# Tuning a minibinder against an L,D-transpeptidase domain

The starting design is a 71-residue helical minibinder that rests one loop and its third and fourth helices against the catalytic domain of an L,D-transpeptidase from Alphaproteobacteria. All structures and binding outcomes here are computer predictions, not measurements.

Target: MRTLINSLALHLRKAKNTITPIALSTLLSCALLPAGSTYATAGNVRVKIDLSEQKMKVLINGRTRHSWPVSTARRGYRTPVGNYRPTRMHRRYFSKKYNGSPMPHSIFFYGGYAIHGTNQIKRLGRPASHGCIRLHPNNARKLFKLVRNNGPRNTRITIQR

Starting binder: MSNVEDMLKNVRSGDSELPLEDFLELKKYAKENPDKMTAKDYIVAHMAALDVGKIELSDKYLKKFQELKAQ

Folding the sequences together gives this model.
Amino acid sequence: MRTLINSLALHLRKAKNTITPIALSTLLSCALLPAGSTYATAGNVRVKIDLSEQKMKVLINGRTRHSWPVSTARRGYRTPVGNYRPTRMHRRYFSKKYNGSPMPHSIFFYGGYAIHGTNQIKRLGRPASHGCIRLHPNNARKLFKLVRNNGPRNTRITIQR
Amino acid sequence: MSNVEDMLKNVRSGDSELPLEDFLELKKYAKENPDKMTAKDYIVAHMAALDVGKIELSDKYLKKFQELKAQ
């Protein structure tokens, strides 16, 4: 009885000393981490502007979430084809070049070129700008929030024919 | 009211979101005090209306701005 108890107690002491304080603390820490990580998504936002169709597609993680009419450069002006990322963002911007013209929810991507909202809603779907990409005000606000919330470094802008 | 004047200054100089409650105070002020609204106040109110998604109201303020600039 005593020899059997001493052998069992020795095995239990080794198991207790190996498992008790560190393993329990580690399990508790791991249980908390998974809940936090479900909110940290790598939001890959891709904004594709088709100059010929005068449309913008917004893709999140490779899936199209929005397809919106736009207005880009009219005859005599240019919206530059290429691949860009946001350089600066302004919720409220007044263009110095165009006599203080309002540029709500501006996402700049190349020098003075930006995606922004416009109240000239009837012109959307055809070229009408000096080079900027114009959106319906509601769509500009949605895009601005999406880019701000996912981080502008996680956004790519492609302008193509 | 000084609250609305501070709001107009903050909209001009800030990039923060305007709470809807603050915008509704601005809207009430502009309706009740049209003679105190300058062209500059209307273009700022236009941008504030867009920030809270009130497109029809933003158009109204833009038209007021254009009317005052035409004088």

The binder's loop runs along target Arg91 and Arg92. Its third helix covers Phe94, Pro102 and Pro104, and its fourth reaches Asn119, Pro137 and Asn138. Residues numbered above 71 always belong to the target, and the rest are the binder's unless stated. Each candidate is built on the running best, initially the starting design.

## The second helix and the loop

Glu25, in the second helix, has no lasting contact with the target. Which way does Glu25 to Ala move affinity? Sharply downward, by prediction, and the model cannot place the binder reliably. Contacts do not explain this, though Glu25 may support the binder's fold or charge balance.

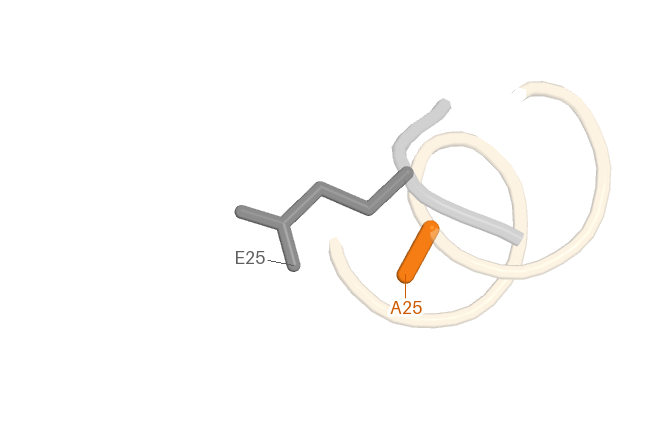
Glu25 to Ala, overlaid on the earlier pose, with the old side chain gray, the new one orange and no target residue (blue in other close-ups) near enough to draw. The close-ups each come from a single predicted structure, whose polar contacts are dashed; the description keeps to bonds found in a majority of the models.

Loop residue Glu17 lies against Arg91, Ile43 in the third helix meets Phe94, and Gly53 grazes Asn138 and Arg141. Is there a binding penalty for Glu17 to Gln, Ile43 to His and Gly53 to Tyr? Yes, a large predicted one, with no dependable placement. Tyrosine may crowd the turn, but the three mutations share the result.

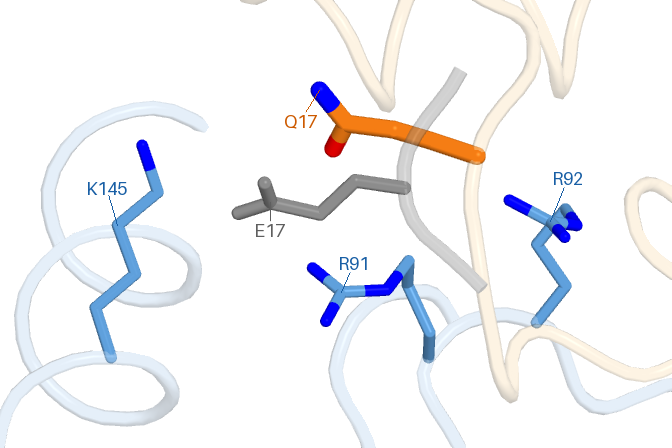
Glu17 to Gln, overlaid on the earlier pose, with target Arg91, Arg92 and Lys145.

How does Glu17 to Lys, reversing the charge beside Arg91, fare against the running best? About equally, the model says, so it is not kept. The binder repositions and Lys17 holds no regular contact, suggesting that this position contributes little.

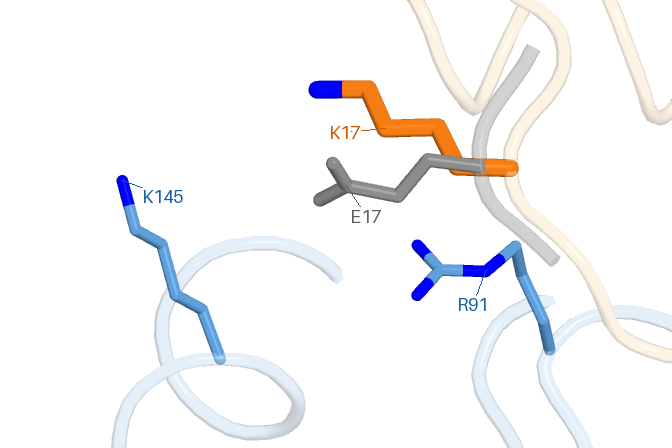
Glu17 to Lys, with target Arg91 and Lys145.

## The third and fourth helices

In the fourth helix, Ile55 touches Pro137 and Asn138, while Ser58 and Asp59 hydrogen-bond to Asn119. Are Ile55 to Thr, Ser58 to Lys and Asp59 to Asn harmful or helpful together? Very harmful to predicted binding, leaving the placement uncertain. The set trims a nonpolar contact and adds positive charge toward a basic target, and either could matter.

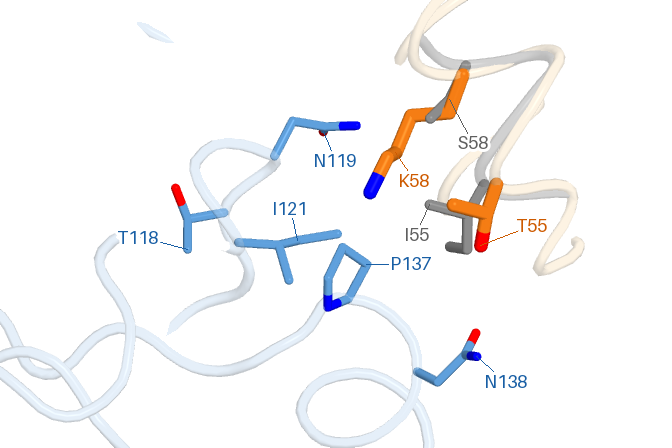
Ile55 to Thr and Ser58 to Lys, overlaid on the earlier pose, with target Asn119, Ile121, Pro137 and Asn138.

Asp51, in the third helix, forms salt bridges with Arg91 and Arg92. What does Asp51 to Ala do to the interaction? It loosens it greatly in the model, which finds no convincing complex. Alanine cannot pair with arginine, so this carboxylate is probably an anchor.

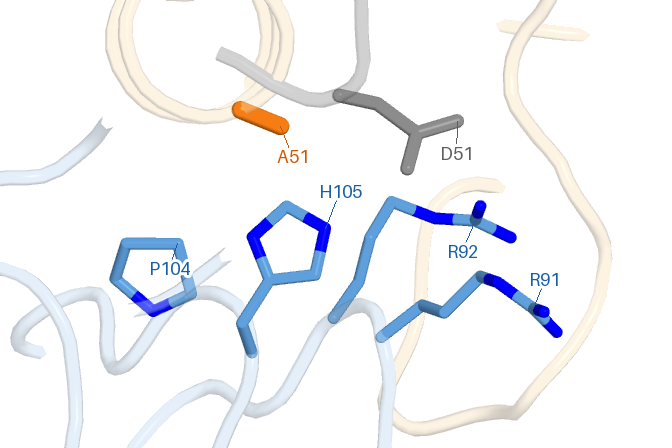
Asp51 to Ala, with target Arg91, Arg92, Pro104 and His105.

Ile43 sits on Phe94, and Gly53 skims Asn138 and Arg141. Does a candidate with Ile43 to Arg and Gly53 to Asp outperform the running best? No, it is predicted to underperform. Arg43 still meets Phe94 and hydrogen-bonds to the Gly100 backbone, while Asp53 bonds to Asn138 and pairs with Arg141. However, the binder moves, and Gly14 and Asp15 lose some of their original contacts with target residues 90 to 92, which may outweigh the gains.

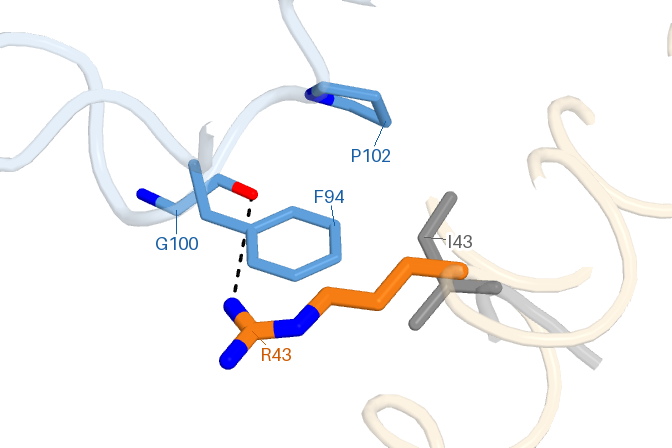
Ile43 to Arg, with target Phe94, Gly100 and Pro102.

Leu62, in the fourth helix, only brushes Asn119. In which direction does Leu62 to Val shift affinity? Downward, the model expects. Val62 falls out of contact and the binder resettles. So faint a contact explains little, but valine's lower helix propensity could contribute.

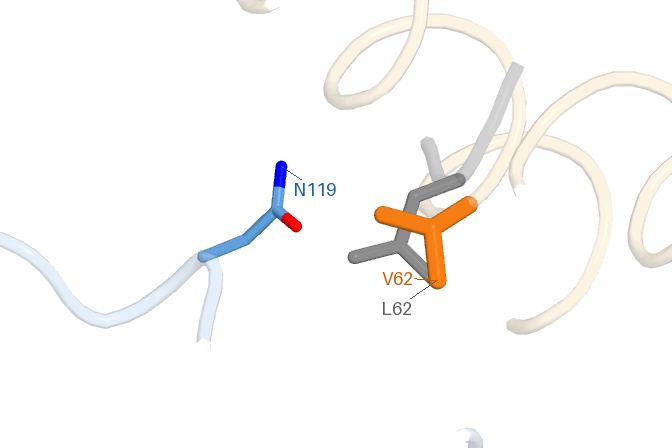
Leu62 to Val, with target Asn119.

## Around the target's arginine pair

Gly14 makes a backbone hydrogen bond to Arg92, and Asp51 bridges both arginines. Do Gly14 to Ala and Asp51 to Pro carry a penalty? Yes, predicted binding weakens, and no reliable arrangement emerges. Proline removes the carboxylate and may distort the helix, though Ala14 is not tested separately.

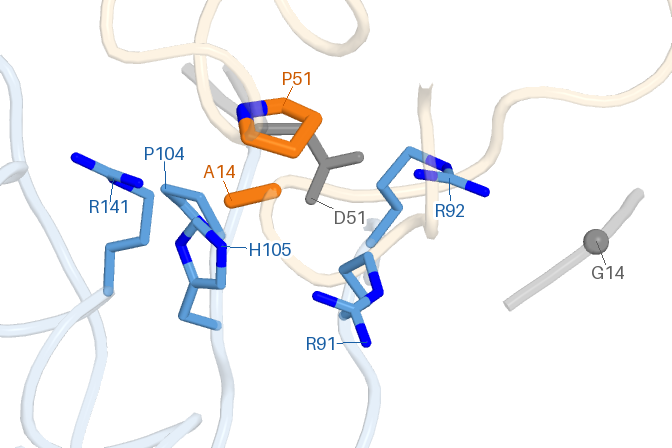
Asp51 to Pro and Gly14 to Ala, overlaid on the earlier pose, with target Arg91, Arg92, Pro104 and His105.

How does Glu17 to Asp, shortening the acid beside Arg91, compare with the running best? It is predicted to be on par and is not adopted. Asp17 gains a salt bridge to Arg91, but the binder shifts and Asp15 loses its packing against Arg91 and its bridge to Arg148. The changes may cancel.

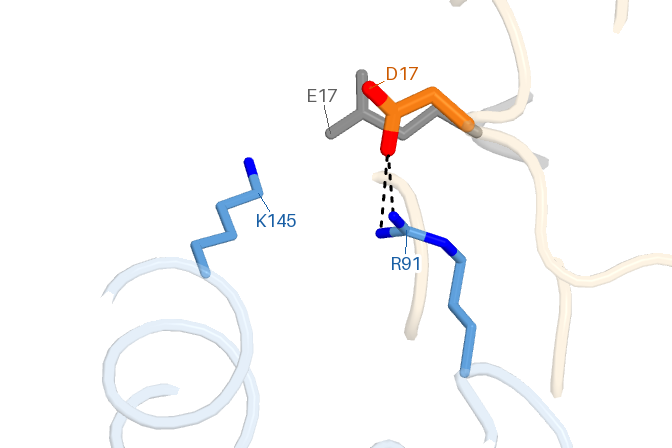
Glu17 to Asp, with target Arg91 and Lys145.

Along the third helix, Ile43 touches Phe94, His46 touches Pro102, and Asp51 holds the arginines. Do Ile43 to Tyr, His46 to Leu and Asp51 to Trp help or harm? They harm predicted binding severely, and the binder has no trustworthy position. Losing Asp51 could suffice, as the alanine candidate suggests.

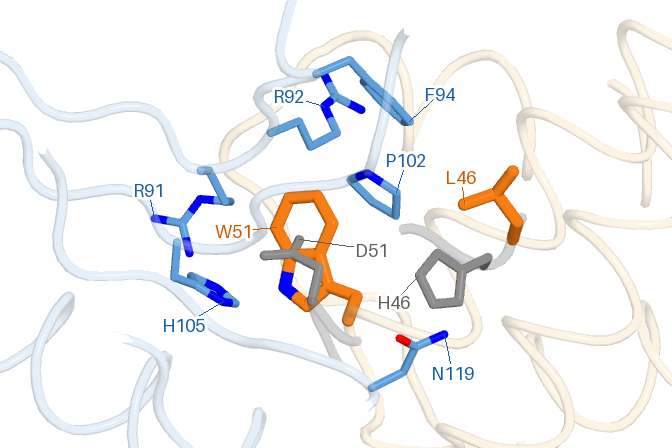
Asp51 to Trp and His46 to Leu, with target Arg91, Arg92, Phe94 and Pro102.

Ser16 in the loop has a backbone hydrogen bond to Arg92, while Val44 in the third helix makes no persistent target contact. What do Ser16 to Glu and Val44 to Ile do to the interaction? They tighten it greatly in the prediction, and this candidate becomes the running best. The binder adjusts, Glu16 makes a backbone bond to Arg91, and Ile44 stays off the interface. Extra negative charge may suit this basic surface, or isoleucine may firm up the binder's core; neither mutation is isolated.

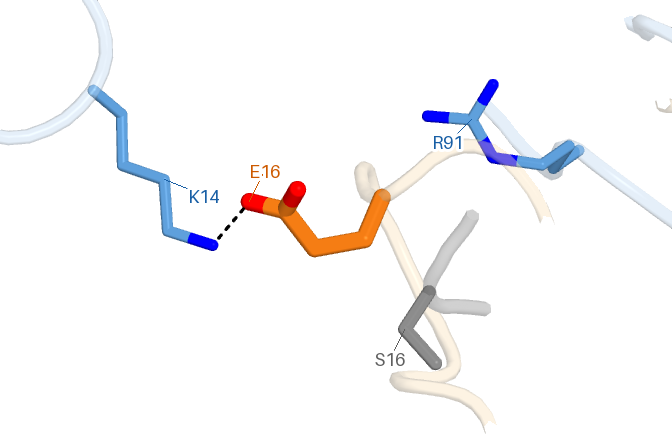
Ser16 to Glu, with target Lys14 and Arg91.

## The target's proline-rich surface

Met47 lies against Arg92, Tyr93, Phe94, Pro102 and Pro104. Leu50 meets Pro104 and Pro137, and Ile55 meets Pro137 and Asn138. Does combining Met47 to Gln, Leu50 to Lys and Ile55 to Glu beat the running best? No, predicted binding falls far short, without a credible docking position. Polar groups probably pay too much to shed water against these rings.

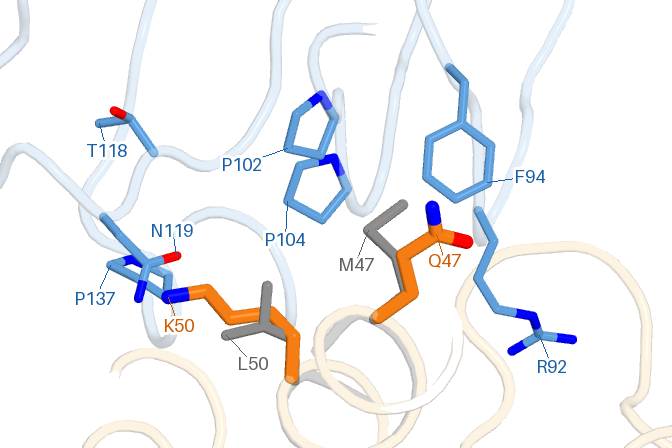
Met47 to Gln and Leu50 to Lys, overlaid on the earlier pose, with target Phe94, Pro102, Pro104 and Pro137.

Which way does affinity go with Ile55 to Val alone, beside Pro137 and Asn138? Upward, by prediction, so Val55 joins the running best. It keeps the Pro137 contact and lets go of Asn138. A smaller side chain that remains nonpolar may fit more comfortably here.

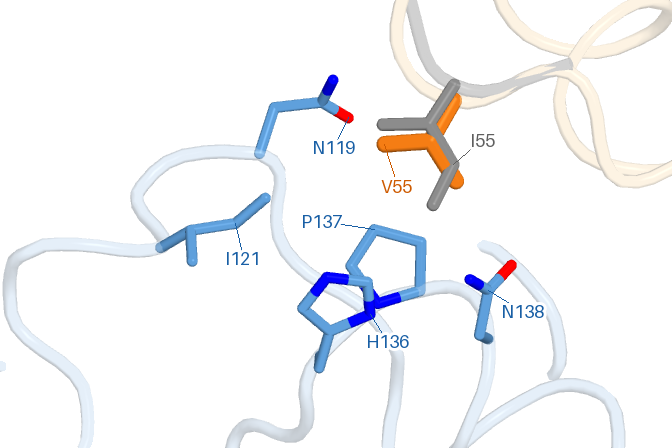
Ile55 to Val, with target His136, Pro137 and Asn138.

## The loop's edge and the third helix

In the running best, Val11 of the first helix and Glu16 both make backbone hydrogen bonds to Arg92. Is there a cost to Val11 to Trp and Glu16 to Trp? Yes, modelled binding drops. Both tryptophans lean on Arg92 and Trp16 makes backbone bonds to both arginines, but position 11 loses its hydrogen bond. That loss, added bulk or the missing negative charge may be responsible.

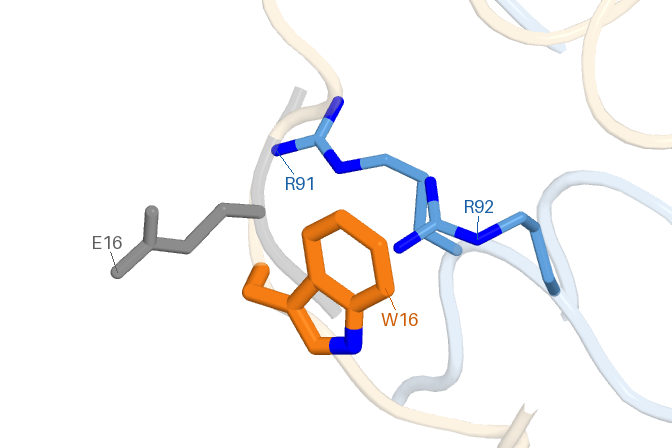
Glu16 to Trp, with target Arg91 and Arg92.

Val11 bonds to Arg92, His46 rests on Pro102, and Asp59 now only grazes Asn119. How does a candidate with Val11 to Thr, His46 to Lys and Asp59 to Glu fare? Much worse, according to the model. Thr11 keeps the backbone bond, Glu59 skims Asn119 and Ile121, and Lys46 leaves Pro102 to hydrogen-bond with Asn119. Giving up ring-to-ring packing at Pro102 is one plausible cause.

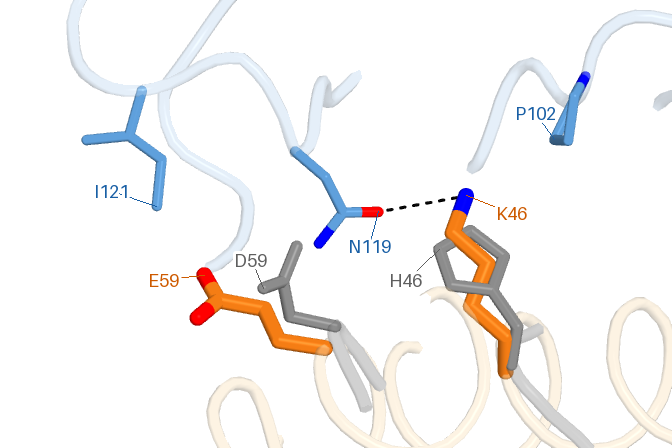
His46 to Lys and Asp59 to Glu, with target Pro102, Asn119 and Ile121.

Val11 and Gly14 hold Arg92 through backbone bonds, while Met47 touches Arg92, Phe94, Pro102 and Pro104. Are Val11 to Leu, Gly14 to Thr and Met47 to Phe harmful or helpful? Helpful to predicted binding, and all three carry forward. Both backbone bonds survive, Leu11 adds packing against Arg92, and Phe47 trades Phe94 for Tyr93. Ile43 and Leu62 now reach Pro102 and Asp51 bonds to His105, although Glu17 loses a salt bridge to Arg141. Fuller nonpolar packing may explain the shared gain.

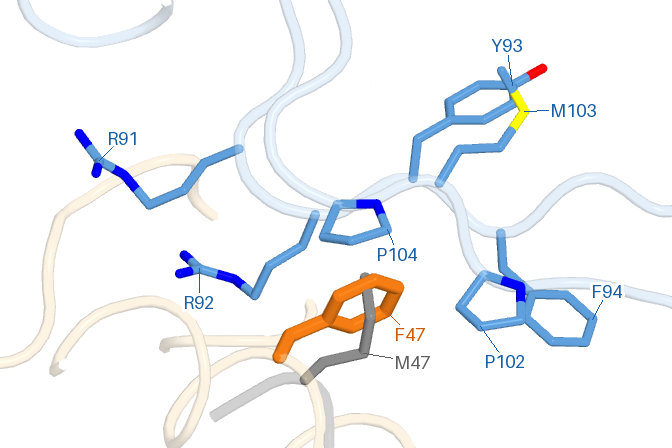
Met47 to Phe, with target Arg92, Tyr93, Phe94, Pro102 and Pro104.

Asn3 in the first helix and Pro19 in the loop lie off the interface, while Ile43 covers Phe94 and Pro102. What do Asn3 to Asp, Pro19 to Ser and Ile43 to Ala do to the interaction? They loosen it, in the model. Asp3 and Ser19 stay clear of the target, and Ala43 retains Phe94 but loses Pro102. Thinner packing or a more flexible loop could account for it.

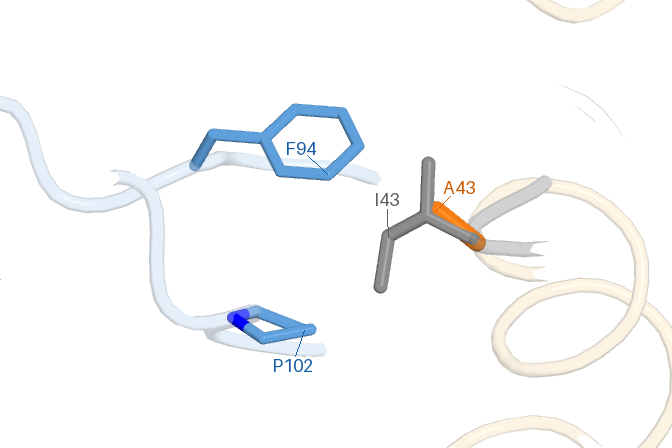
Ile43 to Ala, with target Phe94 and Pro102.

## The whole interface

The best design carries Val11 to Leu, Gly14 to Thr, Ser16 to Glu, Val44 to Ile, Met47 to Phe and Ile55 to Val. It is predicted to bind far better than the start, with a confidently modelled interface.

Final binder: MSNVEDMLKNLRSTDEELPLEDFLELKKYAKENPDKMTAKDYIIAHFAALDVGKVELSDKYLKKFQELKAQ

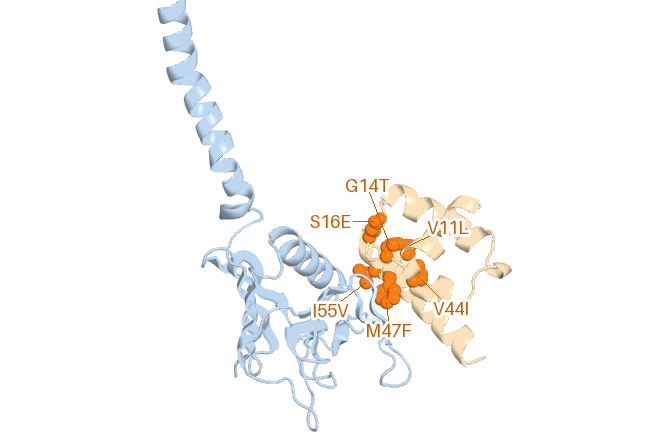
The final complex, with the target pale blue, the binder pale orange and side chains that differ from the start as orange spheres.

The predictions favor an acidic binder with a nonpolar center. Asp51 pairs with target Arg91 and Arg92, and every candidate replacing it loses ground. Leu11 and loop residues 14 to 16 hold the same arginines, largely through backbone bonds, while Asp15 pairs with Arg148. Position 17 tolerates either charge.

Over target Tyr93, Phe94 and the prolines at 102, 104 and 137, the favored arrangement uses Ile43, His46, Phe47, Leu50 and a compact Val55, flanked by Leu62 and Phe65, with Ser58 bonding to Asn119. Single mutations support valine at 55, leucine at 62 and keeping Glu25, whereas most other preferences rest on grouped changes. The predictions argue against new charges on the nonpolar patch, paired tryptophans at 11 and 16, and extra contacts that come at the expense of the loop's hold.